Mutating a minibinder against a TusA family sulfurtransferase

The target is a sulfurtransferase TusA family protein from a Gammaproteobacteria bacterium.

Target sequence: MNPDKNTLDTIGLLCPIPLIRAQDFVRELAPGTKFLLLASDPGVYYDIPAWCRMHGHELVSVEETQSECVIQMWIQTANKA

Starting binder sequence: SDEEIRRLRRELDRIARRVKRSRSPRIKRQFRAMRKVLKRAERERDEDLADLLAIFIPRLIAALNA

Everything said here about binding comes from computed structures and predicted outcomes, not from measurements.

What does R40E do in the binder's second helix? The variant is predicted to bind worse than the starting design. The binder's Arg40 forms a salt bridge with the target's Asp24, despite lying near the target's Arg27. With glutamate, the complex cannot be modelled reliably, possibly because one acid now faces another.

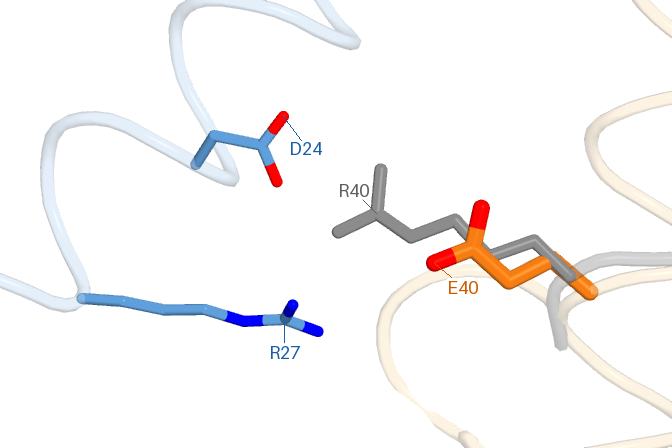
R40E beside the target's Asp24 and Arg27, with the old side chain in gray, the new one in orange and target residues in blue. Throughout, dashed lines are the polar contacts of just the one model drawn; the text follows the consensus of the predictions, so the two can differ.

How does R40N fare at the same position? It also ranks worse. The short, neutral asparagine makes no lasting contact with the target. Both replacements give up the bridge to Asp24, which suggests that this pairing is worth more than relief from Arg27's like charge.

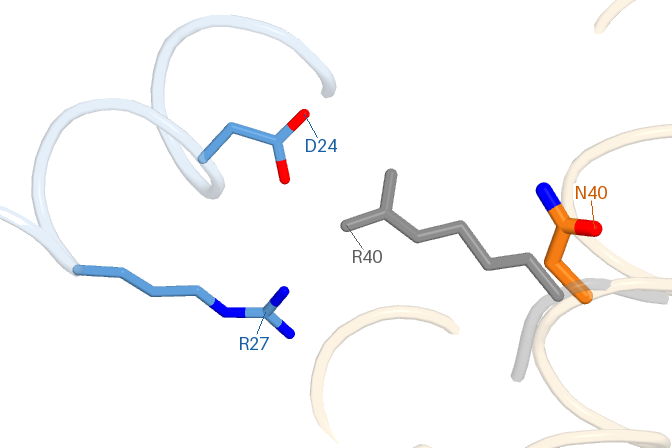
R40N with the target's Asp24 and Arg27.

What happens with L52M, in the third helix? Predicted binding is weaker. The binder's Leu52 rests against the target's Leu19, Ile20 and Gln23, and methionine keeps these contacts while adding Trp51. The extra reach does not help, perhaps because compact, branched leucine fits this patch better than a flexible chain.

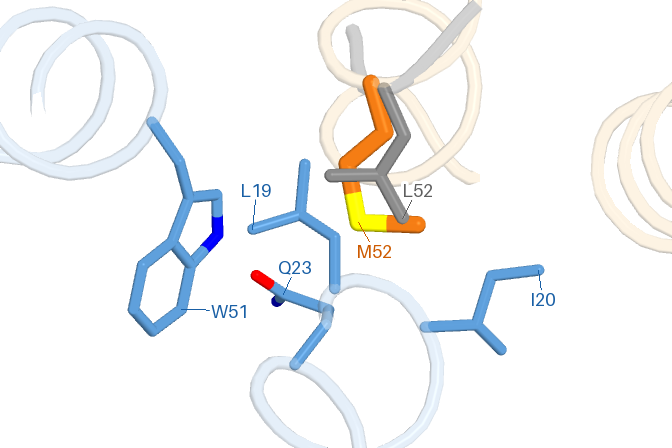
L52M among the target's Leu19, Ile20, Gln23 and Trp51.

What is the effect of D51E, one residue earlier? Predicted affinity falls. Both acids lie against the target's Met54. Elsewhere the binder's Asp48 gains a salt bridge to the target's Arg27, while its Gln30 slips off the target's Pro16. These mixed shifts offer no clear explanation.

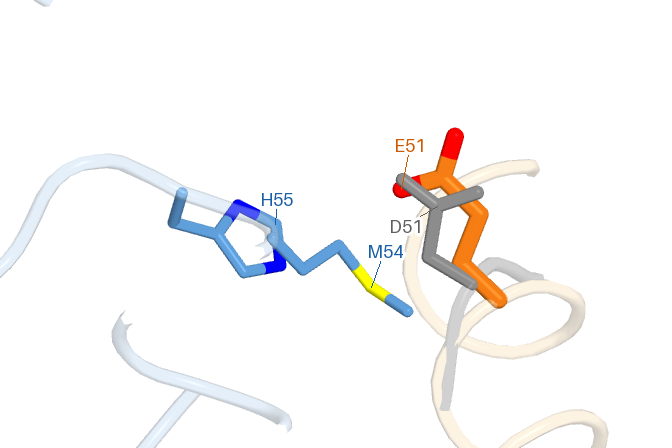
D51E near the target's Met54 and His55.

How does the third helix respond to F56Y? The variant ranks far worse. The binder's Phe56 sits against the target's Cys15, Pro16, Leu19 and Asp47, and with tyrosine no dependable binding arrangement emerges. Tyrosine adds only a hydroxyl at the ring's tip, so the site may have no room for a longer side chain.

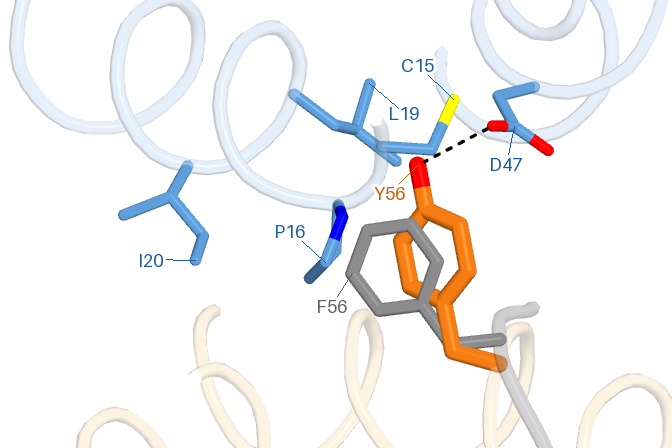
F56Y with the target's Cys15, Pro16, Leu19, Ile20 and Asp47.

What about A54E, in the same helix? It is predicted to bind better and becomes the running best. Alanine and glutamate alike only graze the target's Met54. The binder's Phe56 trades contact with the target's Asp47 for Ile20, and its Arg26 loses a salt bridge to the target's Asp41. The contacts leave the gain unexplained.

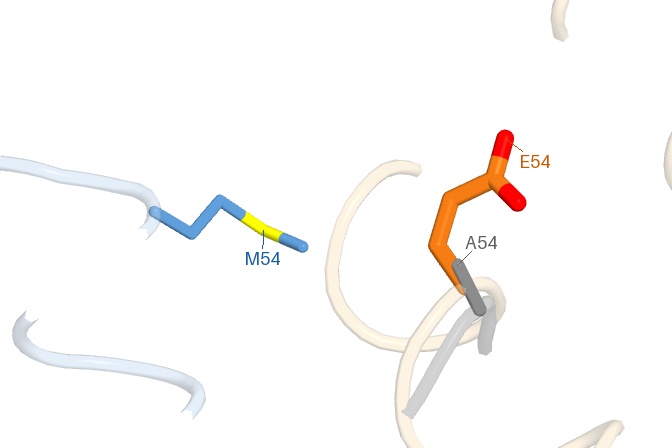
A54E next to the target's Met54.

What does F56T do when added to A54E? Predicted affinity rises, making A54E/F56T the running best. Phenylalanine here touches the target's Pro16, Leu19 and Ile20, whereas threonine touches only Pro16. In the second helix, however, the binder's Arg26 regains the target's Asp41 and meets Leu14, and its Gln30 hydrogen-bonds to the backbone of the target's Cys15. A smaller residue may let that helix settle against the target's loops. Threonine also has a hydroxyl, so tyrosine's problem was more likely size or shape than polarity alone.

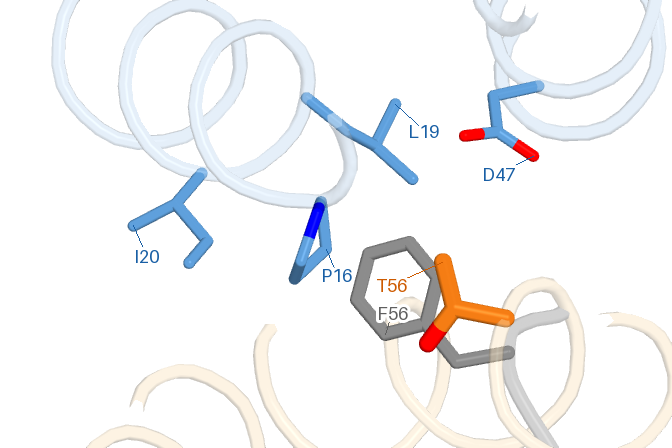
F56T with the target's Pro16, Leu19, Ile20 and Asp47.

What follows from I55K, the neighbouring position? Predicted binding is much weaker than for the running best. The binder's Ile55 nestles among the target's Leu19, Tyr46, Asp47, Ala50, Trp51 and Met54, a mostly hydrophobic pocket. With lysine, the prediction finds no convincing placement for the binder. Burying a charge there is probably costly, even with Asp47 nearby.

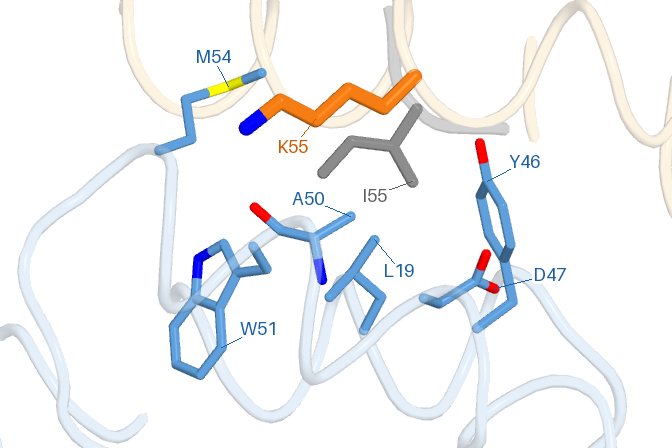
I55K, laid onto the earlier design's pose, amid the target's Leu19, Tyr46, Asp47, Ala50, Trp51 and Met54.

How does D48Y, near the start of the third helix, compare? It ranks far worse. In the running best, the binder's Asp48 touches the target's Gln23 and His55 and forms a salt bridge with Arg27. Tyrosine keeps only Gln23, and the binder's Asp51 loses its hydrogen bond to His55. A large neutral ring seems poorly suited to this polar spot.

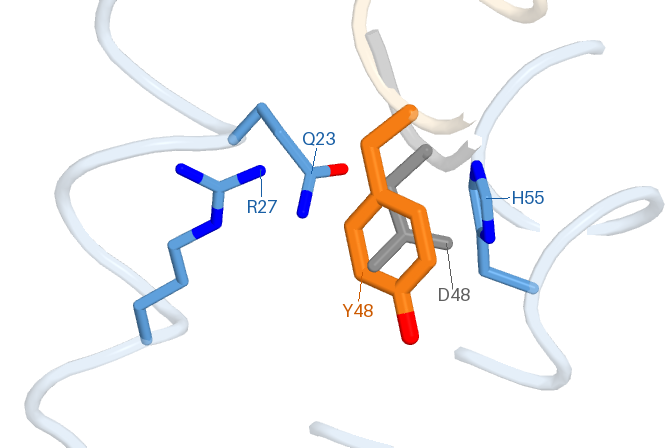
D48Y with the target's Gln23, Arg27 and His55.

And what does D48E do there? Predicted affinity again falls sharply. Glutamate preserves the bridge to the target's Arg27 and hydrogen-bonds to Gln23, but both it and the binder's Asp51 lose touch with the target's His55. Charge alone therefore appears insufficient. Both replacements are longer than aspartate and both give up His55, suggesting that a short side chain matters.

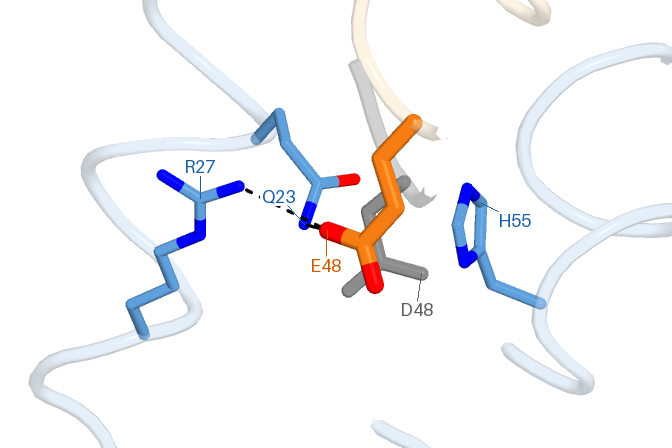
D48E with the target's Gln23, Arg27 and His55.

What is the result of L52F? The variant is predicted to bind far worse. Phenylalanine meets the same target residues that leucine does in the running best: Leu19, Ile20, Gln23 and Trp51. However, the binder's Gln30 and Ala33 lose the target's Pro16, and its Asp48 loses Gln23. The ring may nudge the partners out of alignment. As with methionine, being hydrophobic does not seem enough without leucine's shape.

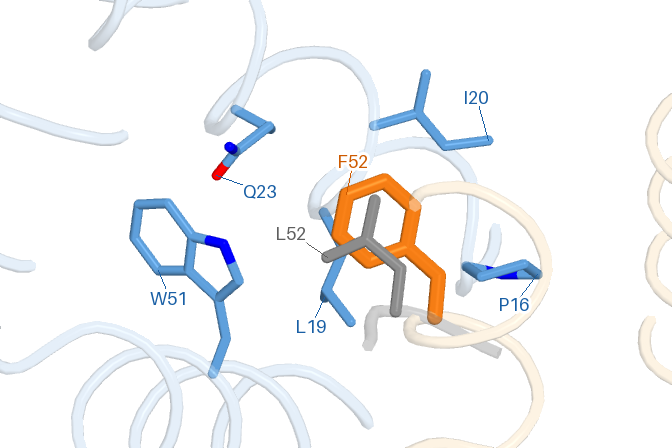
L52F among the target's Pro16, Leu19, Ile20, Gln23 and Trp51.

What does Q30I change in the second helix? Predicted binding is weaker. The binder's Gln30 lies against the target's Pro16 and hydrogen-bonds to the backbone of Cys15. Isoleucine keeps the proline contact, but its side chain cannot make that bond. This may account for the result, although other contacts also disappear, including the bridge from the binder's Asp48 to the target's Arg27.

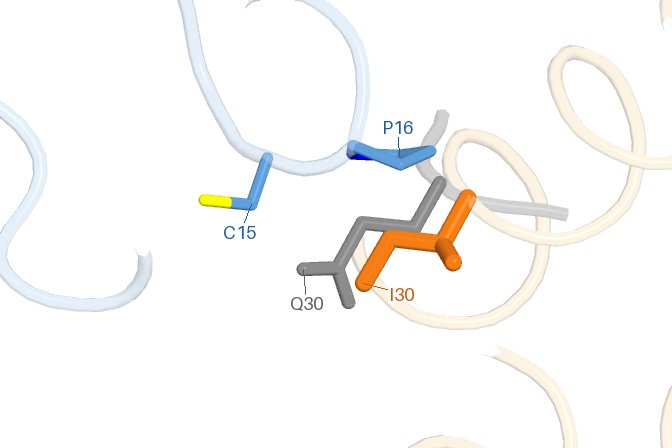
Q30I beside the target's Cys15 and Pro16.

How does A33S fare, a helical turn further on? It ranks about the same, and the running best is unchanged. Serine, like alanine, touches the target's Pro16 and Ile17, so a small polar group seems tolerated. The binder's Gln30 loses Pro16 and its Asp51 loses the hydrogen bond to the target's His55, while a few contacts form elsewhere. Those two losses also accompanied both mutations at position 48, so they are unlikely to explain those outcomes alone.

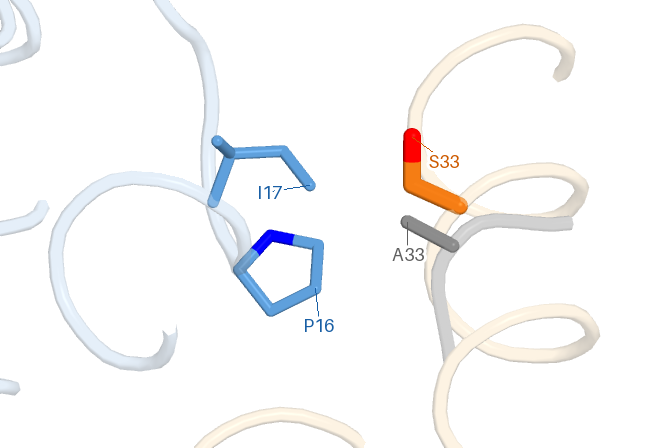
A33S against the target's Pro16 and Ile17.

What happens with I55E, back in the third helix? Predicted affinity drops steeply. In place of isoleucine's broad fit against the target's Leu19, Tyr46, Trp51 and their neighbours, there is no reliably modelled complex. Since both charges fare badly, the likely cause is the loss of a hydrophobic anchor, with the target's Asp47 perhaps repelling glutamate as well.

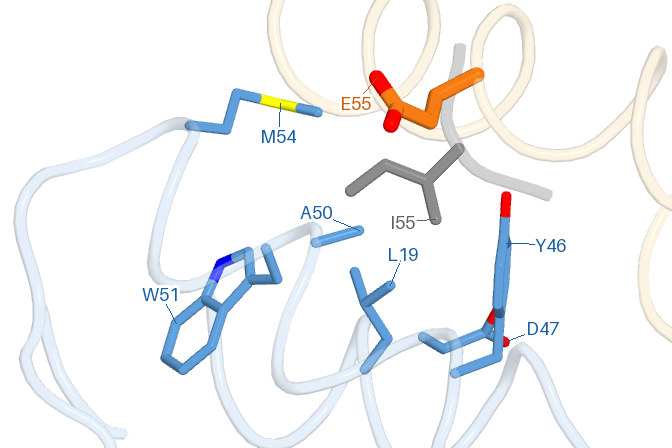
I55E amid the target's Leu19, Tyr46, Asp47, Ala50, Trp51 and Met54.

What does V37L do in the second helix? The variant ranks better, and V37L/A54E/F56T becomes the running best. Valine and leucine both lean on the target's Ile20. No new partner appears; in fact, the binder's Arg26 leaves the target's Leu14 and its Leu52 leaves Trp51. Leucine may cover Ile20 more snugly, and it generally favors helices more than valine does, but the contacts do not establish either reason.

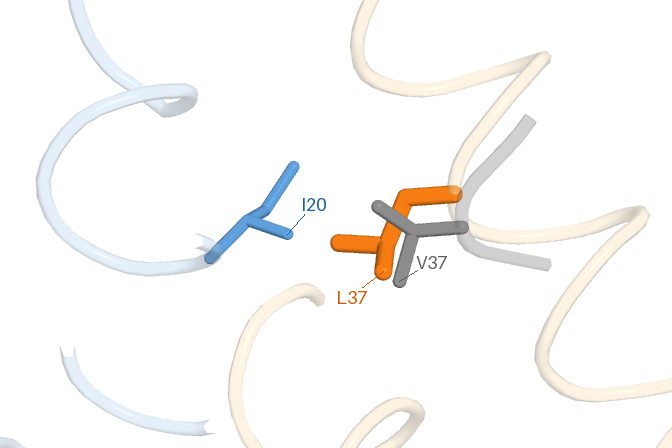
V37L against the target's Ile20.

How does A33V compare on this background? Predicted binding is essentially unchanged, so the mutation is not carried forward. The binder's Ala33 now touches only the target's Pro16, and valine adds Ile17 without apparent benefit. Taken with serine, this suggests that the position accepts several small side chains.

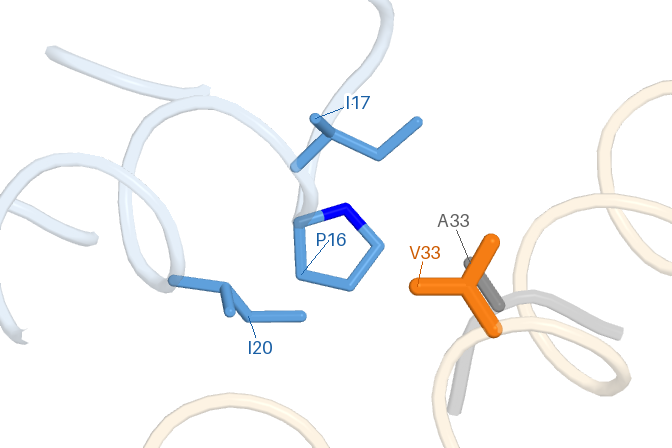
A33V with the target's Pro16, Ile17 and Ile20.

The best design overall is V37L/A54E/F56T, which ranks far better than the start and has a confidently predicted interface.

Final binder sequence: SDEEIRRLRRELDRIARRVKRSRSPRIKRQFRAMRKLLKRAERERDEDLADLLEITIPRLIAALNA

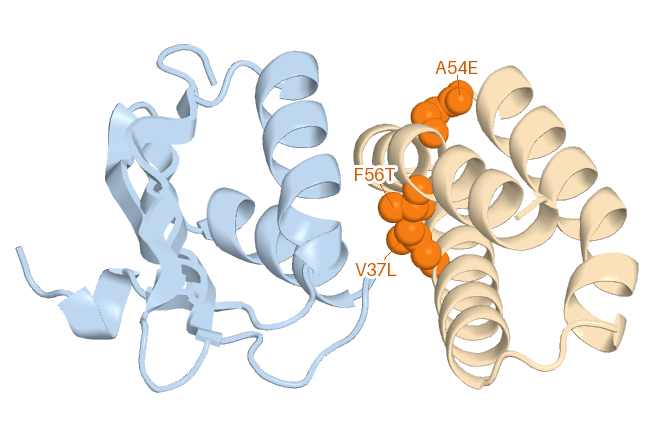
The whole final complex, with the target in pale blue, the binder in pale orange and the side chains changed by V37L/A54E/F56T as orange spheres.

What does this target want from a binder? The predictions favor a closely fitted hydrophobic core: the binder's Ile55 in the pocket around the target's Leu19, Tyr46 and Trp51, its Leu52 on Leu19, Ile20 and Gln23, and its Leu37 on Ile20. Beside the target's Pro16, they favor a small threonine at binder position 56 and tolerate alanine, serine or valine at 33. Glutamine is preferred to isoleucine at 30, although it makes no steady contact in the final model. Glutamate is favored over alanine at 54 for unclear reasons.

Around that core, the predictions favor the binder's Arg40 opposite the target's Asp24, and short aspartates at binder positions 48 and 51, near the target's Arg27, Met54 and His55. The final model also pairs the binder's Arg26, Asp46 and Arg59 with the target's Asp41, Arg27 and Asp47 respectively, though those binder positions were never mutated. The changes to avoid, by these predictions, are a charge at 55, tyrosine at 56, methionine or phenylalanine at 52, longer side chains at 48 or 51, and removal of the positive charge at 40.